The surface this binder covered had a helical face rich in leucines, an extended run of strand with backbone available for pairing, and a proline-containing loop beyond it. It belonged to a 3-beta hydroxysteroid dehydrogenase/isomerase domain-containing protein from rosids.

The target sequence, possibly just one domain of the protein, was: MESNTGKGRVVCVTGASGFIASWLVKLLLLRGYTVKATVRDPNDSKKVQHLLELEGARERLSLMKADLLEEGSFDSAVEGCEGVFHTASPVSVDVKDPQTELIDPALKGTLNVLKSCAKSPSLKRVVLTSSIATMLFNGKPRTPDRSCS

The starting design, a 64-residue minibinder with five strands, was: QYPEYIIEIEYTDGSAEYIAIFRFGATNVLDIPIKGIKAFRVYRYDEDNKRYVLIYEENVDDNQ

Structure prediction before any mutation:
């Protein structure tokens, strides 16, 4: 296993306090990456303590506040990054109205992160992990005013 | 099952990527190229007419 493959390279992980995301942060730090990690509240020690204790975190982990549903809140987190791992999700176990509590927030959050990424000249790729998002191949939507291609 | 929303990312080279947002689904990992984005579009499924309707469009000014 090569250490330092990430030396001098900067990446962003959104929603870093989550289970999958914190595992990814750990792996990236072990590979020598500098990680800009977003959380809803960097001062909530219950949700961030496990990140701050990771090997390499003192030197190469930055916690940044970002709200998935706030346009522009990811701008500073993605700045200077060559890649973004978007793992933030509006996940809830007891969703009463999936449309307003899960689907619409997932759309808005995904768009907010992508729009912030589009502003960054150094950023090359976004890796998105989601339980309700997927890529469509040949998937131009049919609309009233558009022909299929 | 039809996705509730589709996000379209149009690139400056004329190609596009499409991201589907479902009501329910399995976990997925998507690899999305960022360089050369011209526009973002969002479509929503219209159940009454069984088709997608454009609900959002933003053009990106890329002067680089």
């Amino acid at each position: 296993m090569e250490s330092n493959t990430g030396k001098g390279r900067v990446v962003c992980v959104t929603g870093a306090s989550g289970f999958i995301a914190s595992w990814l942060v750990k792996l990236l730090l072990l590979r020598g990456y500098t990680v800009k990690a977003t959380v809803r509240d960097p001062n909530d020690s219950k949700k961030v303590q496990h990140l701050l204790e990771l090997e390499g975190a003192r030197e190469r982990l930055s916690l940044m506040k970002a709200d998935l549903l706030e346009e522009g809140s990811f701008d500073s987190a993605v700045e200077g990054c060559e890649g973004v791992f978007h793992t933030a999700s509006p996940v809830s176990v007891d969703v009463k109205d999936p449309q307003t509590e899960l689907i619409d927030p997932a759309l808005k959050g995904t768009l907010n992160v992508l729009k912030s990424c589009a502003k960054s000249p150094s950023l090359k790729r976004v890796v998105l992990t989601s339980s309700i998002a997927t890529m469509l191949f040949n998937g131009k939507p049919r609309t009233p005013d558009r022909s299929c291609s | 099952q039809y996705p509730e929303y589709i996000i379209e990312i149009e690139y400056t080279d004329g190609s596009a990527e499409y991201i589907a947002i479902f009501r329910f689904g399995a976990t997925n990992v998507l690899d999305i190229p960022i360089k050369g984005i011209k526009a973002f579009r969002v479509y929503r499924y219209d159940e009454d007419n069984k088709r997608y309707v454009l609900i959002y469009e933003e053009n990106v000014d890329d002067n680089q």

Nothing here was measured; the structures and the effects on binding are all computed predictions. Each round was built on the best design so far and compared with it.

Round 1, E58->K, was predicted to be neutral and was not kept. The glutamate in binder strand 5 had formed a salt bridge with target K115 while sitting near the like charge of target E71. Lysine made no lasting contact, so an attraction and a repulsion may have been lost together.

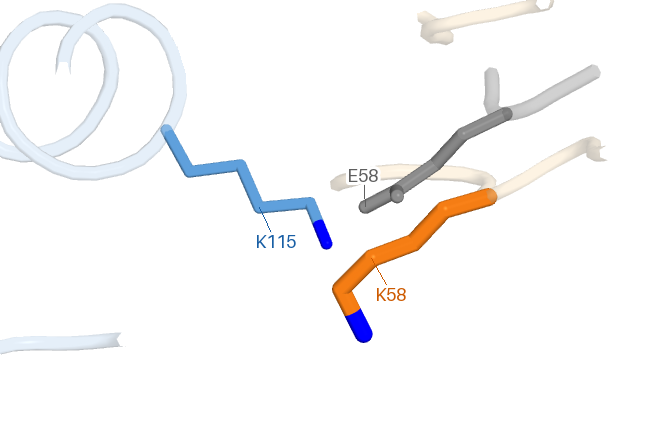
E58->K beside target K115, with the old side chain gray, the new one orange and target residues blue. The close-ups each come from a single predicted structure, whose polar contacts are dashed; the discussion ignores those that don't recur across predictions.

In round 2, F40->A ranked worse. From strand 4, the phenylalanine had rested against L111, L114, K115 and A118 of the target helix. Alanine held on to none of them and the binder shifted, probably because a methyl group could not fill the space left by the ring.

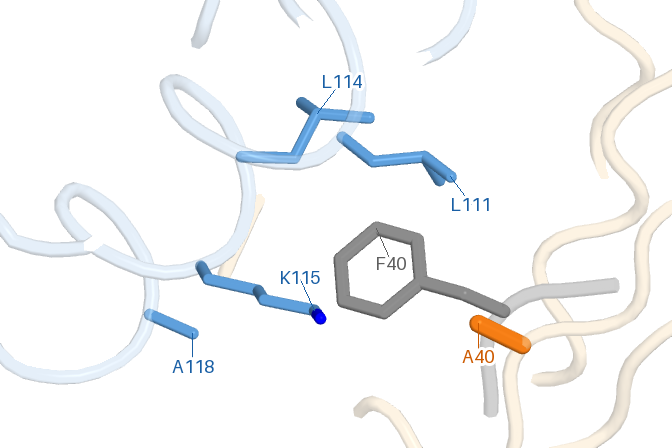
F40->A with target L111, L114, K115 and A118.

With V42->Q in round 3, the modelled interface deteriorated. Valine, also in strand 4, had packed against target L107, whereas glutamine only grazed L107 and L111. A polar amide likely suited these leucines poorly, and binder E4 and Y5 lost helix contacts as well.

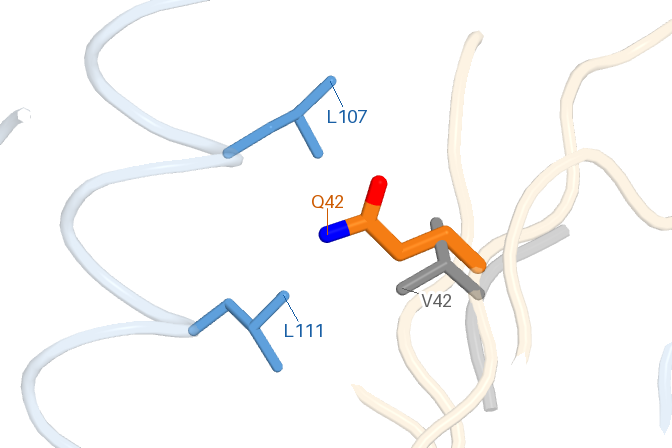
V42->Q with target L107 and L111.

Round 4 brought I21->F, which was predicted to be beneficial and was carried forward. Isoleucine in strand 2 had touched target I132 and A133. Phenylalanine kept those and also reached L107 and T110, suggesting that the larger ring bridged the gap between the target's strand and helix.

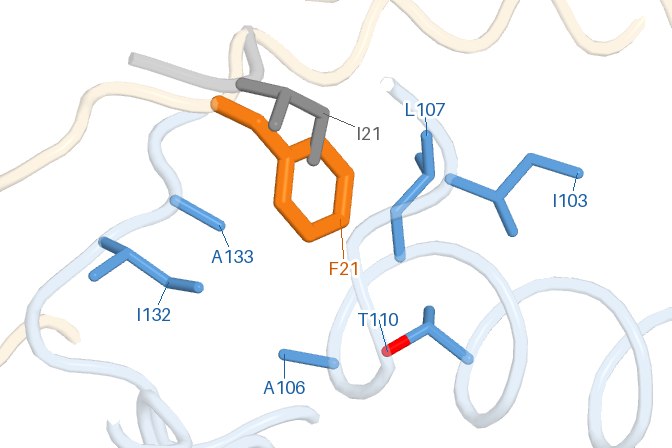
I21->F among target I103, A106, L107, T110, I132 and A133.

Round 5, E17->T/L54->A, left the ranking about the same and was not adopted. Threonine in strand 2 lay against target M135 as glutamate had, so the charge seemed dispensable. Binder position 54, in strand 5, had no persistent contact with either side chain.

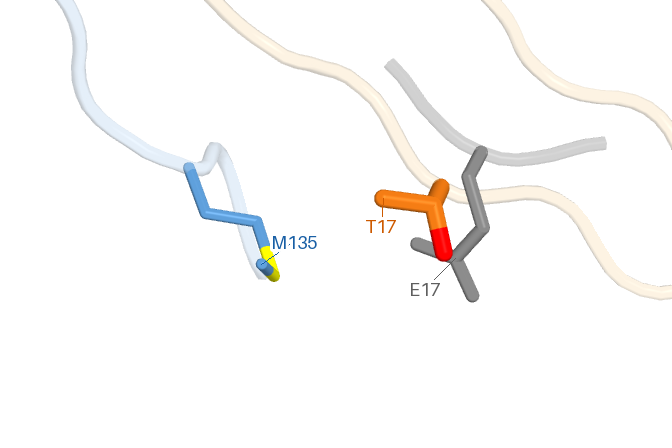
E17->T beside target M135.

In round 6, Y43->A was predicted to be deleterious. This strand 4 tyrosine had met target P141, T143 and R146 in the starting design, but it had no stable contact in the best design so far, and neither did alanine. Its own contacts therefore did not explain the result, although losses at binder I9 and I34 suggested an indirect effect.

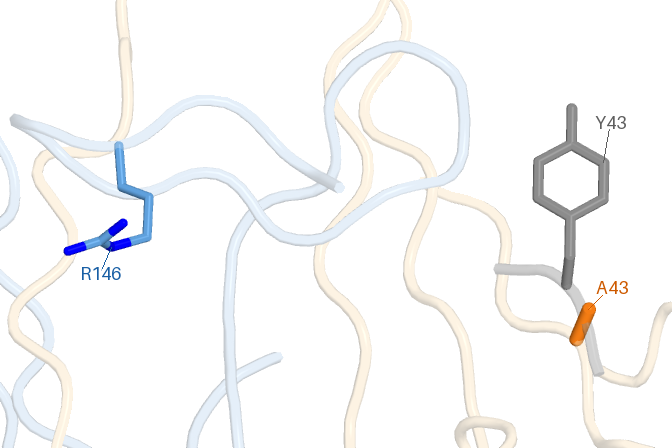
Y43->A with target R146.

The modelled interaction got stronger with Y5->K in round 7, and the edit was kept. Tyrosine in strand 1 had leaned on target L107. Lysine preserved that packing and added a salt bridge to target D104. Its hydrocarbon stem and charged tip plausibly matched a spot where a leucine lay next to an acid.

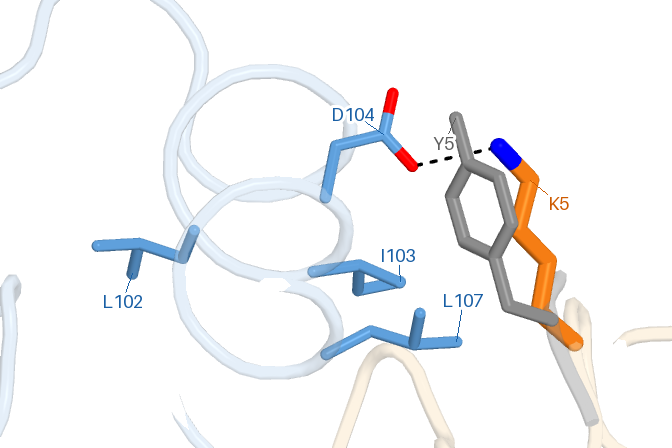
Y5->K with target L102, I103, D104 and L107.

Round 8, A20->Y, was predicted to be damaging. Alanine in strand 2 had paired its backbone with target T134 and tucked against L136. Tyrosine gave up both for contact with target M135, and binder Y18 lost its packing against target L136. The ring was probably too bulky to let the backbones stay close.

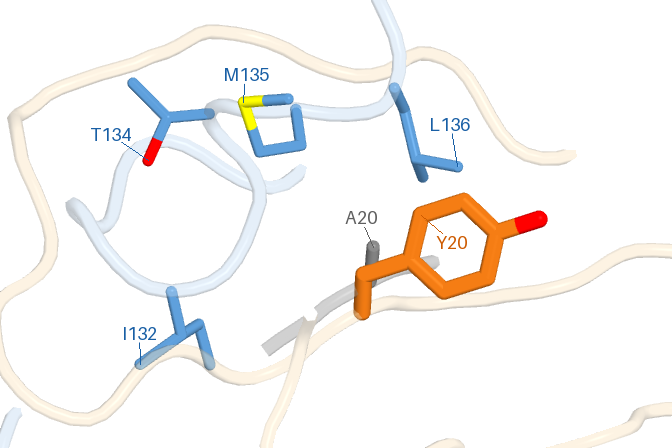
A20->Y with target I132, T134, M135 and L136.

P33->L, in round 9, was predicted to be tolerated but was not retained. Proline in strand 3 had only brushed target K124 and R125. Leucine packed against R125, but neighbouring binder residues I32 and I34 lost hydrophobic contacts, which may have cancelled the gain.

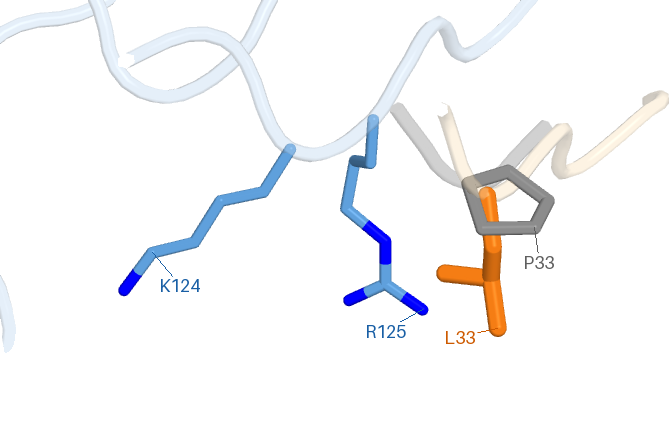
P33->L beside target K124 and R125.

In round 10, F40->M made the modelled interaction weaker. Methionine still reached target L111, L114 and K115, but no longer A118. Together with the alanine result, this suggested that the site needed the breadth of the ring as well as its hydrophobicity.

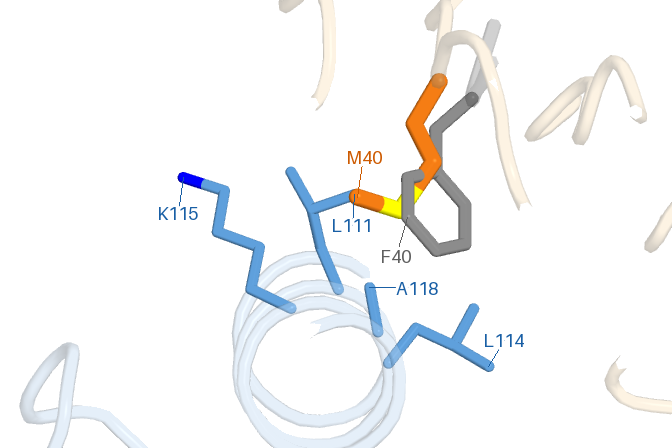
F40->M with target L111, L114, K115 and A118.

Round 11 tried I34->Y, which ranked worse. This loop isoleucine had nestled among target C117 and L123 through V126. Tyrosine kept the backbone pairing with K124 and added a hydrogen bond to the C117 backbone, but lost R125 and V126. The new bond apparently did not make up for the fit of the branched side chain.

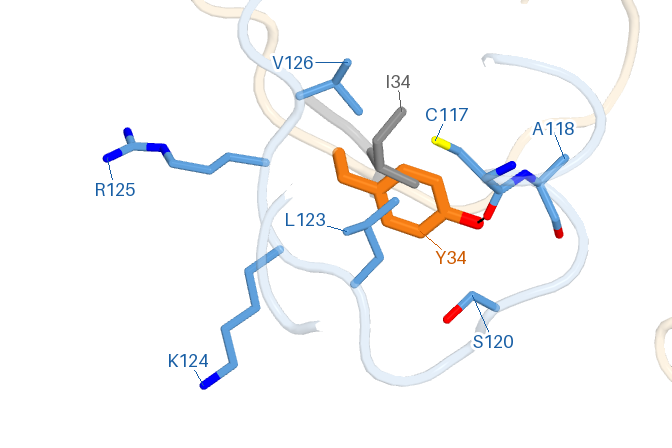
I34->Y among target C117, A118, S120 and L123 through V126.

Y56->F/E58->Q, round 12, was predicted to be neutral, and neither edit was kept. In strand 5, phenylalanine stayed on target L111 and replaced the tyrosine's hydrogen bond to target K115 with packing. Glutamine turned the K115 salt bridge into a hydrogen bond and removed the like charge near target E71. These exchanges may have roughly balanced.

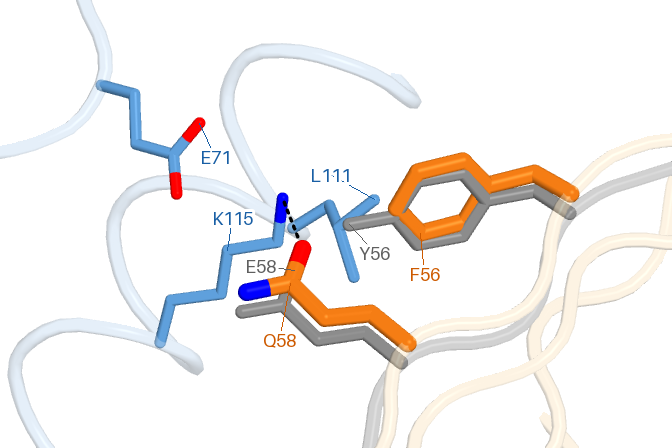
Y56->F/E58->Q with target E71, L111 and K115.

Round 13 combined F22->A/A26->P, and the modelled interface improved, so both loop edits were carried forward. Alanine retained the backbone hydrogen bond to target I132 but lost the ring's contact with T134. Proline only skimmed target S130 and S131, like the alanine before it, while binder R23 moved from target Q99 to P98. The contacts gave no clear reason for the gain. Proline might have stiffened the loop, but neither edit was tested alone.

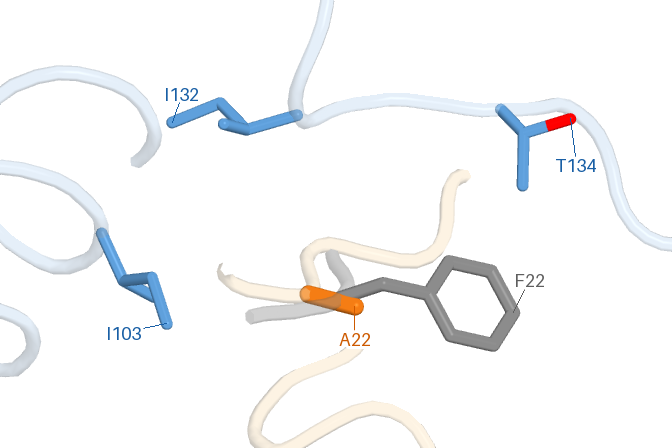
F22->A with target I103, I132 and T134.

In round 14, E58->D ranked about level, and glutamate stayed. Aspartate kept the salt bridge to target K115 without lying close to target E71. Since relieving that repulsion brought no clear benefit, charge at this position probably mattered little.

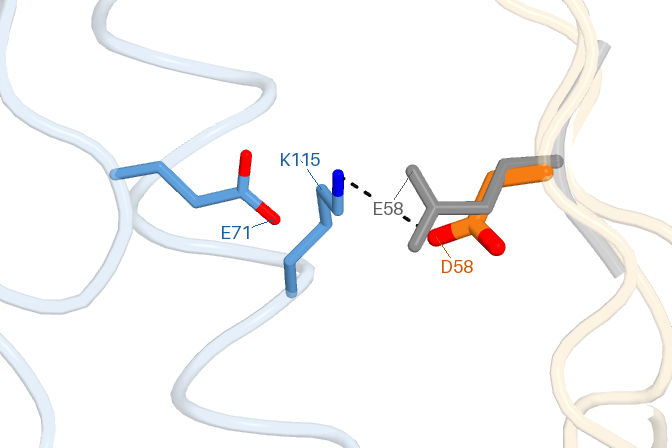
E58->D with target E71 and K115.

Round 15, E17->A/F21->I, was predicted to be severely damaging. Alanine kept target M135 and added F137. Isoleucine touched target I103, A106, L107, I132 and A133, but lost T110, and binder E4, K5 and I9 lost packing along the helix. Removal of the ring was a plausible contributor given round 4, although the size of the drop could not be assigned to either edit alone.

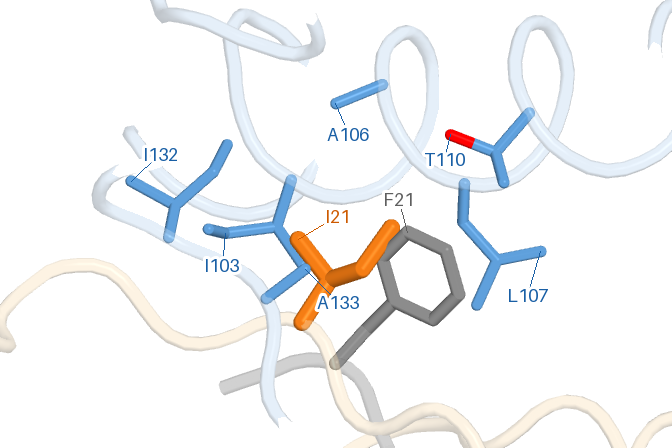
F21->I among target I103, A106, L107, T110, I132 and A133.

In round 16, A16->K/A20->G was predicted to be neutral and was not adopted. Position 16 in strand 2 made no regular contact before or after. Glycine lost the backbone bond to target T134 and only lightly touched M135 and L136. The binder shifted, and new packing of its I19 on target L128 and its F21 on target I103 may have compensated.

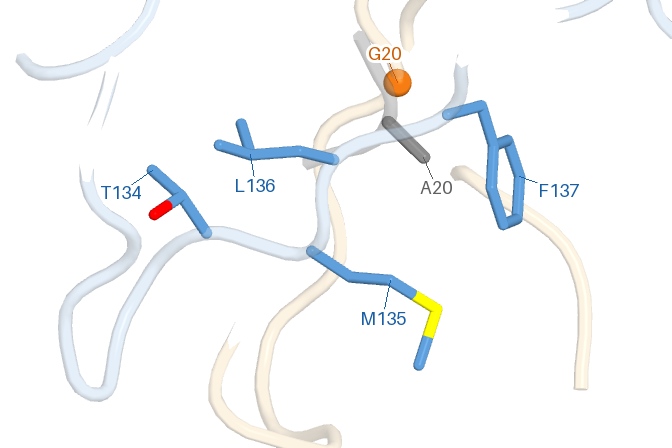
A20->G with target T134, M135, L136 and F137.

The best design overall came from round 13 and carried Y5->K/I21->F/F22->A/A26->P. It ranked far better than the start, and its interface was predicted with confidence.

Its sequence was: QYPEKIIEIEYTDGSAEYIAFARFGPTNVLDIPIKGIKAFRVYRYDEDNKRYVLIYEENVDDNQ

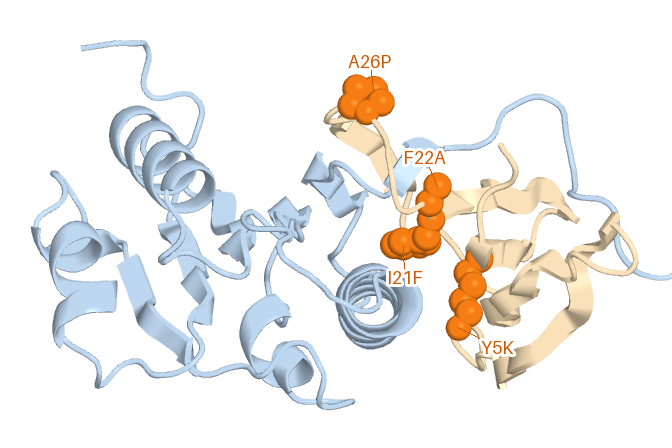
The final complex, with the target pale blue, the binder pale orange and side chains that differ from the start as orange spheres.

Against this target, the predictions favored a binder that paired with the exposed backbone while covering the helix with hydrophobic side chains. Binder Y18, A20 and A22 hydrogen-bonded to target L136, T134 and I132, and binder N28, L30, I32 and I34 did the same with target S130, L128, V126 and K124. On that framework, the preferred binder residues were phenylalanine at 21 between helix and strand, phenylalanine at 40 on the helix, branched aliphatics at 34 and 42, and lysine at 5 beside target D104. Alanine at 22 and proline at 26 were favored as a pair.

Binder positions 16, 33, 54, 56 and 58 accepted the substitutions tried, as position 17 did threonine. The predictions argued against smaller side chains at 21 or 40, a polar one at 42, a bulky ring at 20 or 34, and trimming Y43 to alanine, even when it appeared to make little contact.